A binder for this site had to cover a patch of leucine, isoleucine and phenylalanine side chains spread across strands and helices, while accommodating the charged groups and exposed backbone among them. The target was the bacterial UPF0235 protein DRQ02_01205, and the binder was a nanobody.

Target sequence: MSKISVRVYPNASKDEILGFDGRGRLKVSVCVPPVKGAANKHLIKLLAKRLGIAKSQISILSGEKSRDKLIEISEIAESPADLLKEKSP

Starting nanobody: QVQLQESGGGLVQAGGSLRLSCAGSGRFENVYLTAWFRQAPGKEREFVSSINTIGDKLVYRDSVKGRFTIARDNAANAVYLQMNSLKPEDTAVYYCAARHIVGDDVYWGQGTQVTVSS

Computed backbone of the complex, before any changes:
Amino acid sequence: MSKISVRVYPNASKDEILGFDGRGRLKVSVCVPPVKGAANKHLIKLLAKRLGIAKSQISILSGEKSRDKLIEISEIAESPADLLKEKSP
Amino acid sequence: QVQLQESGGGLVQAGGSLRLSCAGSGRFENVYLTAWFRQAPGKEREFVSSINTIGDKLVYRDSVKGRFTIARDNAANAVYLQMNSLKPEDTAVYYCAARHIVGDDVYWGQGTQVTVSS
Repeated sequence: MSKISVRVYPNASKDEILGFDGRGRLKVSVCVPPVKGAANKHLIKLLAKRLGIAKSQISILSGEKSRDKLIEISEIAESPADLLKEKSP
Repeated sequence: QVQLQESGGGLVQAGGSLRLSCAGSGRFENVYLTAWFRQAPGKEREFVSSINTIGDKLVYRDSVKGRFTIARDNAANAVYLQMNSLKPEDTAVYYCAARHIVGDDVYWGQGTQVTVSS
């Protein structure tokens, strides 16, 4: 199991992973307001896609209603080789 | 953007050791998955080993387990492959590849030749 700190920026123009800041938090923007878990749903979907894992492998450990979240990722994962086999023709 | 450069290849006798380096430039702090692949003449490129810093996960091809060790040095912006007990079948061009957390980009190095003589 791995944990990552995430900073969420809601009301953005698109869902986007912006990279790590100097404190080791992953910056993420989402194109929805921070209401009724909409931002959390977009965050989980975006992380799952980027990391090549199922949404069920991602859970919010703390900060569910906060822009600063602690995310847990299950170690049940696809082969890392499959993540790198894709190449631009 | 990340540029990758492999080094450390060369000619070695069977049973010997080499340490490959994959040095990254640019925004290497955003690289979460790095892998080594190898390709012998006339063969398809094959997976060797990977390190995923988000999952704290190391993966090895079965034929190299116990002989090869992958490690990441964040201070040097580099990933290493320590190759011990080398065999002639390990002869190949070794490539590093990296997946960046920003975007869907995968970056490939130019390769470094490893030749293991009997």

Every structure and every effect on binding was computationally predicted, not measured. Each mutant was built on the incumbent, the best design so far, and compared with it. Residues are numbered sequentially along each chain, not by an antibody scheme, and belong to the binder unless assigned to the target.

## Mutant 1

Tyr32→Leu + Ile54→Ser changed two residues that rested on target Leu51. Tyr32, in CDR1, also hydrogen-bonded to the backbone of target Arg50, and the backbone of Ile54, in CDR2, to target Ser2. The pair came out far behind in the prediction. No reliable binding geometry emerged; lost hydrophobic cover may explain this, but neither swap could be singled out.

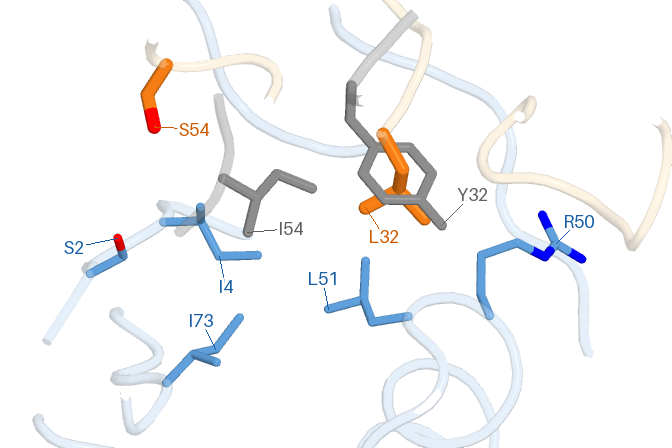
Tyr32→Leu + Ile54→Ser overlaid on the earlier pose near target Ser2, Arg50 and Leu51, with old side chains gray, new ones orange and target residues blue. In every panel, a dashed line is a polar contact in that particular model; the text follows the consensus of the predictions, so the two can differ.

## Mutant 2

Glu29→Pro replaced a CDR1 residue that only grazed target Phe20. The mutant fell far behind and could not be placed confidently. With so little contact to lose, proline probably distorted the loop.

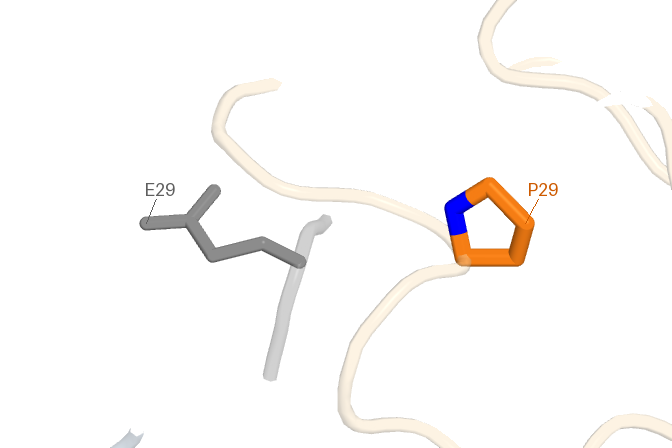
Glu29→Pro overlaid on the earlier pose, with no target residue near enough to draw.

## Mutant 3

Glu29→Gln + Leu33→Thr altered that same peripheral position and a CDR1 leucine lying against target Leu83 and Leu84. The prediction put it far behind, without a dependable pose. Small, polar threonine may have covered the leucines poorly, although the swaps were not separated.

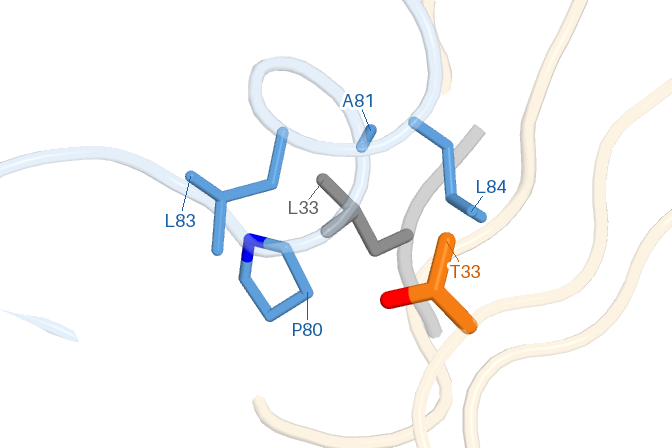
Leu33→Thr beside target Pro80, Leu83 and Leu84.

## Mutant 4

Ile101→Glu changed a CDR3 residue nestled among target Ile17, Phe20 and Leu26, its backbone hydrogen-bonded to target Arg50. It finished far behind, and no convincing complex formed. Burying a carboxylate among nonpolar groups likely meant shedding water without compensation.

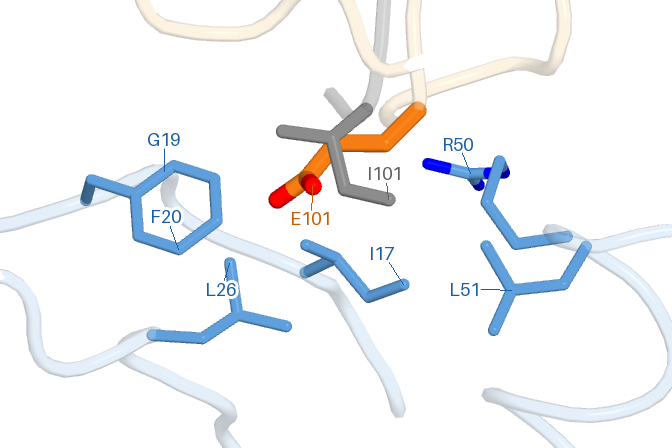
Ile101→Glu overlaid on the earlier pose among target Ile17, Phe20, Leu26 and Arg50.

## Mutant 5

His100→Ser shortened a CDR3 residue with no consistent target contact. It came out ahead in the prediction and became the incumbent. Ser100 merely brushed target Arg50, while framework Trp108 gained target Ser88, Val102 left target Leu18, and Arg99 approached the like charge of target Arg50. The benefit was probably indirect, through a resettling of the loop.

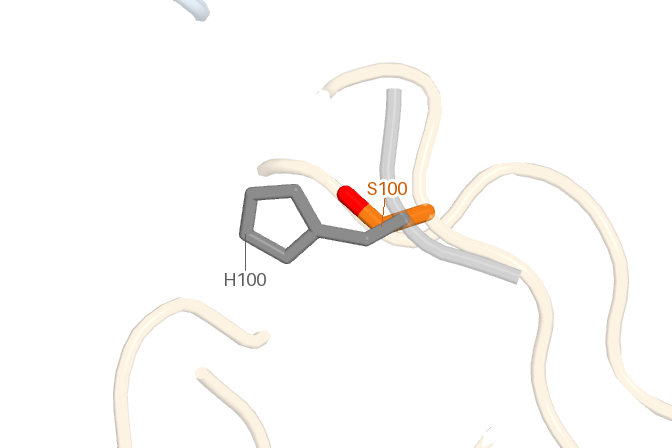
His100→Ser, with no target residue near enough to draw.

## Mutant 6

In Ile54→Val + Val106→His, the isoleucine had been touching target Ile4, Leu51 and Ile73, and the CDR3 valine target Leu84. This mutant landed far behind. His106 kept its neighbor and hydrogen-bonded to the backbone of target Leu83, but Val54 only skimmed target Ser2, and Ser50, Gly55 and Trp108 lost contacts. Either swap could have unseated the binder.

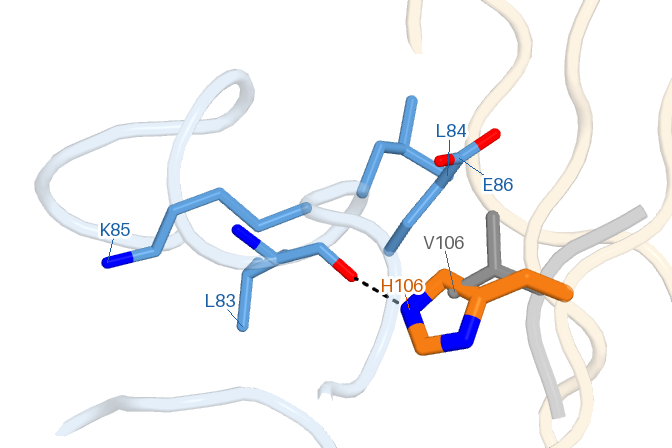
Val106→His near target Leu83, Leu84 and Glu86.

## Mutant 7

Gly55→Leu added a side chain where the CDR2 backbone hydrogen-bonded to target Ser2. The prediction placed it ahead, and the swap was kept. Leu55 lay against target Ile73 and Ile76, Ile54 picked up a backbone bond to target Ser2, and Ile101 added packing against target Arg50. Leucine apparently covered hydrophobic surface beyond glycine's reach.

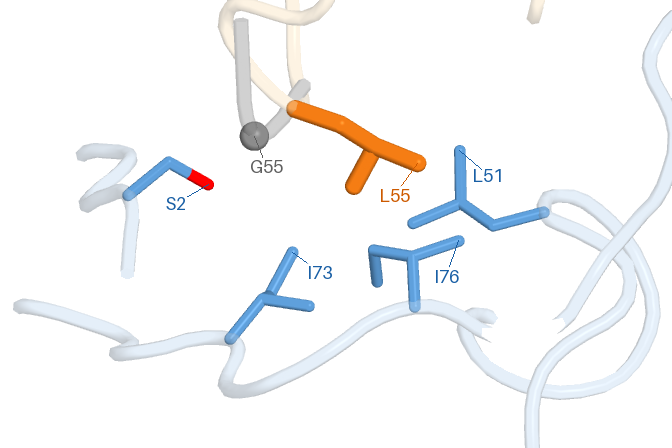
Gly55→Leu with target Ser2, Leu51, Ile73 and Ile76.

## Mutant 8

Asp56→His exchanged a CDR2 residue in faint contact with target Ser2. It came out about level, so the incumbent stayed. Histidine sat more snugly against that serine, but so small a polar partner presumably offered little.

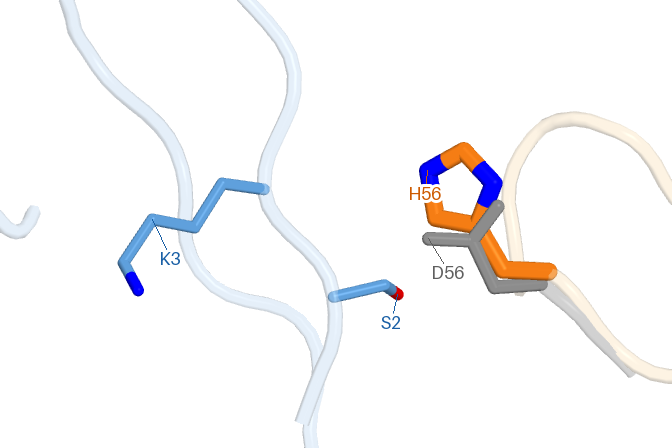
Asp56→His beside target Ser2 and Lys3.

## Mutant 9

Leu33→Phe enlarged a side chain touching target Pro80, Leu83 and Leu84. The prediction was essentially unchanged, and leucine remained. The ring kept all three partners while framework Phe47 lost target Ala81, suggesting that the bulk fitted but added nothing.

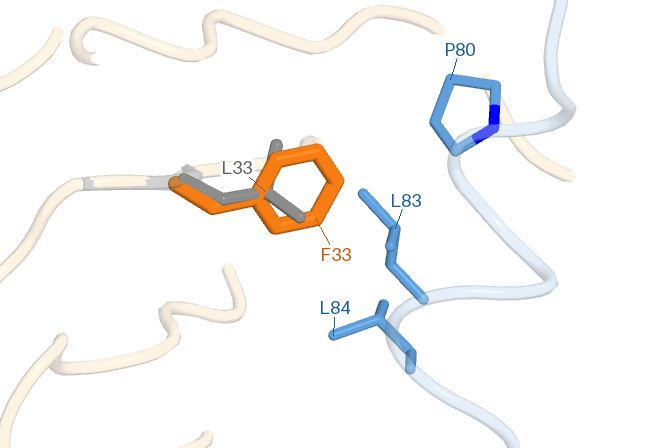
Leu33→Phe against target Pro80, Leu83 and Leu84.

## Mutant 10

Gly103→Arg introduced a charge where CDR3 grazed target Arg50. The result was roughly a tie, and the swap was dropped. Arginine hardly engaged the target either. Val102 gained contacts with target Ile17, Leu18 and Arg50, perhaps offset by Leu33 losing target Pro80.

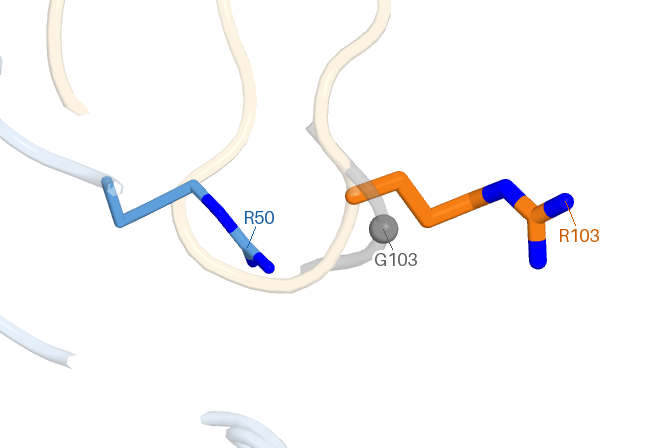
Gly103→Arg near target Arg50.

## Mutant 11

Lys57→Arg + Asp104→Gly replaced a CDR2 lysine hydrogen-bonded to the backbone of target Ile76 and a CDR3 aspartate salt-bridged to target Arg50. Together they came out ahead, and both were carried forward. Arg57 leaned on target Ile76 and engaged target Glu78 through a salt bridge and a bond to its backbone; Leu55 also reached that glutamate. Gly104 gave up the old bridge. This comparison alone could not assign the credit.

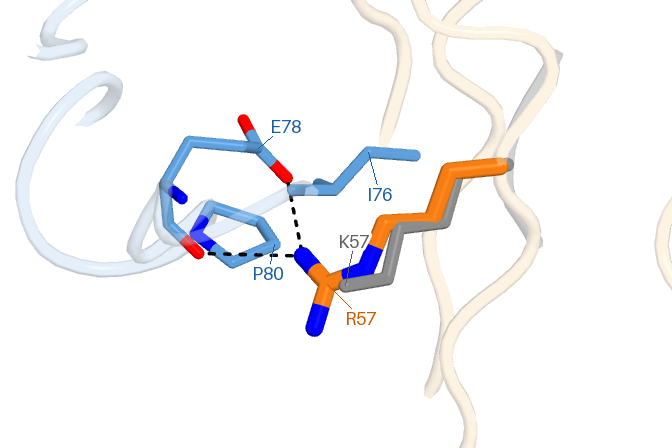
Lys57→Arg with target Ile76, Glu78 and Pro80.

## Mutant 12

Arg57→Lys reverted the residue holding target Ile76 and Glu78, leaving Gly104 in place. It ran about even, and Arg57 stayed. Lysine only brushed target Glu75 through Glu78, so the new salt bridge seemed dispensable. That pointed to Asp104→Gly as the likelier source of the preceding gain, possibly through loop flexibility.

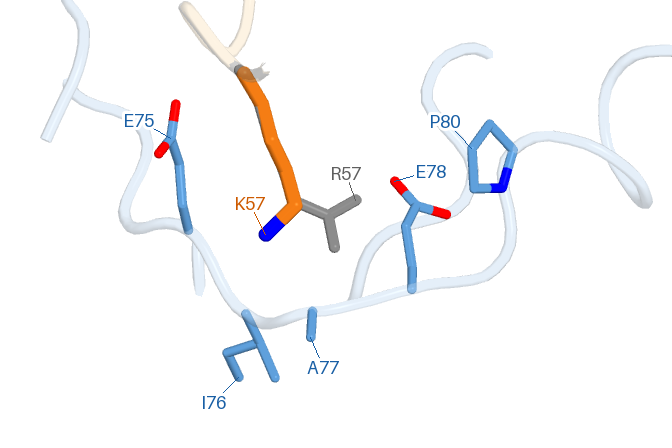
Arg57→Lys near target Glu75, Ile76, Ala77 and Glu78.

## Mutant 13

Asn30→Gly removed a CDR1 side chain that hydrogen-bonded to the backbone of target Phe20. It came out behind in the prediction. Gly30 made no lasting contact, Ile101 lost target Phe20 and Asp56 lost target Ser2, although Leu55 gained a backbone bond to that serine. The asparagine probably steadied the packing nearby.

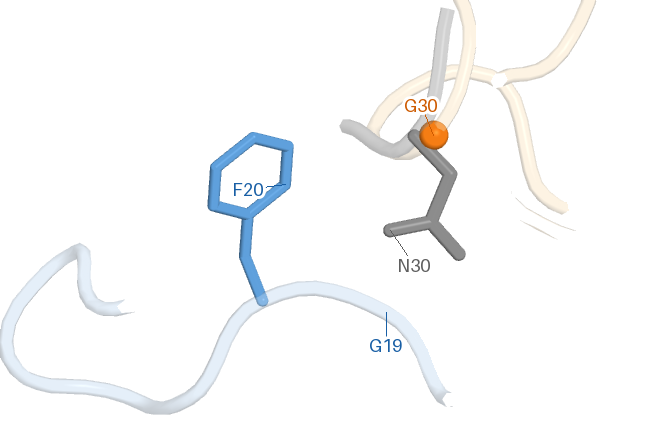
Asn30→Gly beside target Gly19 and Phe20.

## Mutant 14

Asn52→Pro changed a CDR2 residue hydrogen-bonded to target Glu78. This one trailed far behind. Proline found no stable partner, Leu55 and Arg57 each lost a contact with that glutamate, and Asp56 slipped from target Ser2. The spread suggested a deformed loop as well as a missing bond.

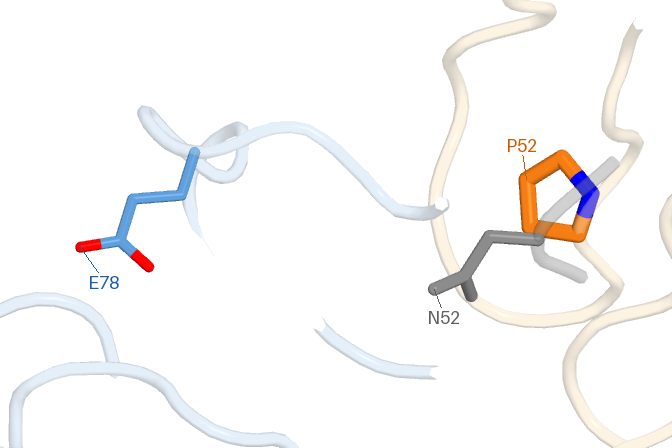
Asn52→Pro near target Glu78.

## Mutant 15

Asp56→Gly deleted a side chain that by now rested on target Ser2. Neither design pulled ahead, so aspartate was retained. Glycine scarcely met the serine, and Arg57 lost its bond to the backbone of target Glu78, implying that neither contact mattered much.

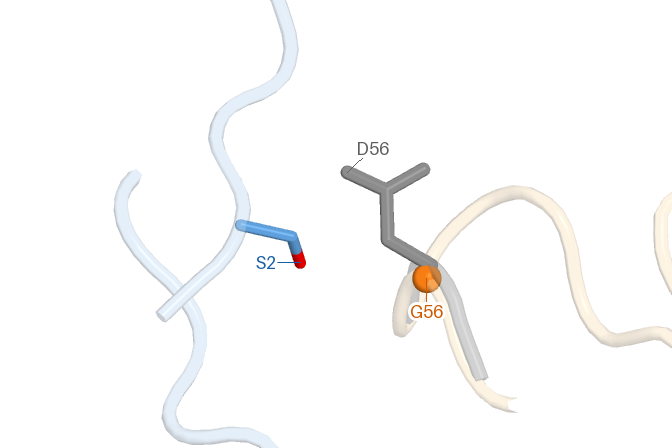
Asp56→Gly beside target Ser2.

## Mutant 16

Glu29→Leu made the residue at the fringe of target Phe20 nonpolar. It finished about level and was not adopted. Leu29 settled against the phenylalanine while Asp56 lost target Ser2. Glutamate thus looked unnecessary, which supported a backbone explanation for mutant 2 and cast suspicion on Leu33→Thr in mutant 3.

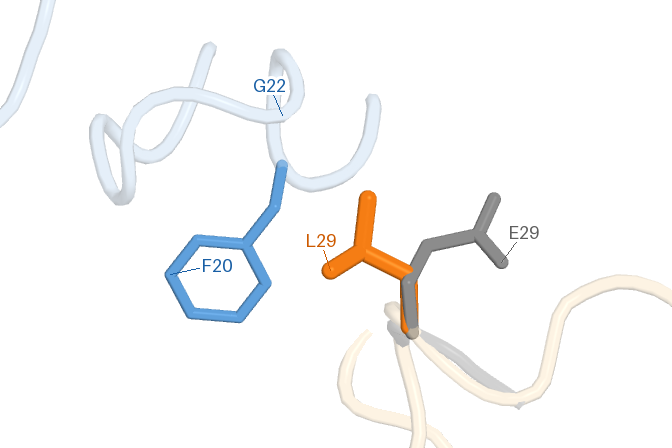
Glu29→Leu near target Phe20 and Gly22.

## Mutant 17

Val106→Tyr put a large ring where valine met target Leu84 and Glu86. The prediction left it behind the incumbent. Tyrosine reached target Leu83, Leu84 and Ser88, but Phe47 and Ser50 lost target Pro80, and Leu55 lost target Glu78. Its bulk may have levered the binder away elsewhere.

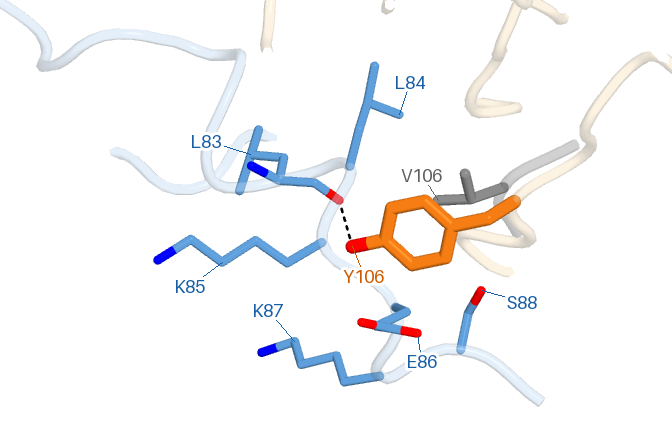
Val106→Tyr with target Leu83, Leu84, Glu86 and Ser88.

## Mutant 18

Leu33→Phe recurred, now alongside Arg57 and Gly104, with leucine still touching target Pro80, Leu83 and Leu84. It came out behind. The ring contacted target Glu78 and Leu83, while Phe47 lost target Ala81, Ser50 lost target Pro80, and Arg57 lost its bond to the backbone of target Glu78. Tolerance for the ring apparently depended on the surrounding sequence.

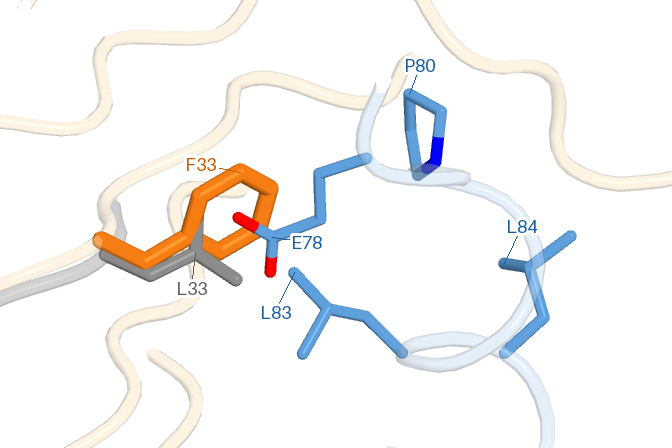
Leu33→Phe among target Glu78, Pro80, Leu83 and Leu84.

## What the predictions favored

The best design was mutant 11, carrying Gly55→Leu + Lys57→Arg + His100→Ser + Asp104→Gly. It came out far ahead of the start, with a confidently predicted interface.

Final nanobody: QVQLQESGGGLVQAGGSLRLSCAGSGRFENVYLTAWFRQAPGKEREFVSSINTILDRLVYRDSVKGRFTIARDNAANAVYLQMNSLKPEDTAVYYCAARSIVGGDVYWGQGTQVTVSS

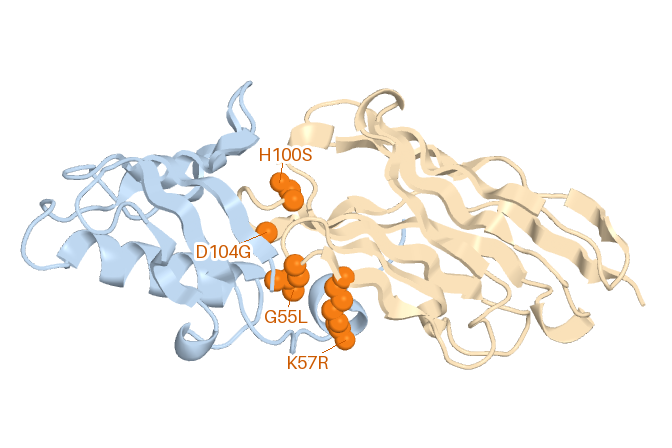
The final complex, with the target pale blue, the binder pale orange and side chains that differ from the start as orange spheres.

The predictions favored aliphatic side chains on the target's hydrophobic surfaces: Ile101 against target Ile17, Phe20 and Leu26; Ile54 and Leu55 across target Ile4, Leu51, Ile73 and Ile76; and Leu33 and Val106 around target Leu84, supported by framework Phe37 and Phe47 on the same helix. Hydrogen bonds from Asn30 and Asn52 appeared worth preserving, as did Tyr32, though it was never changed alone.

Small residues suited position 100 and probably 104, whereas 56, 57 and 103 tolerated the alternatives tried, and salt bridges seemed to count for little. The predictions argued against a negative charge at 101, proline at 29 or 52, and aromatic bulk at 106 or, depending on context, 33.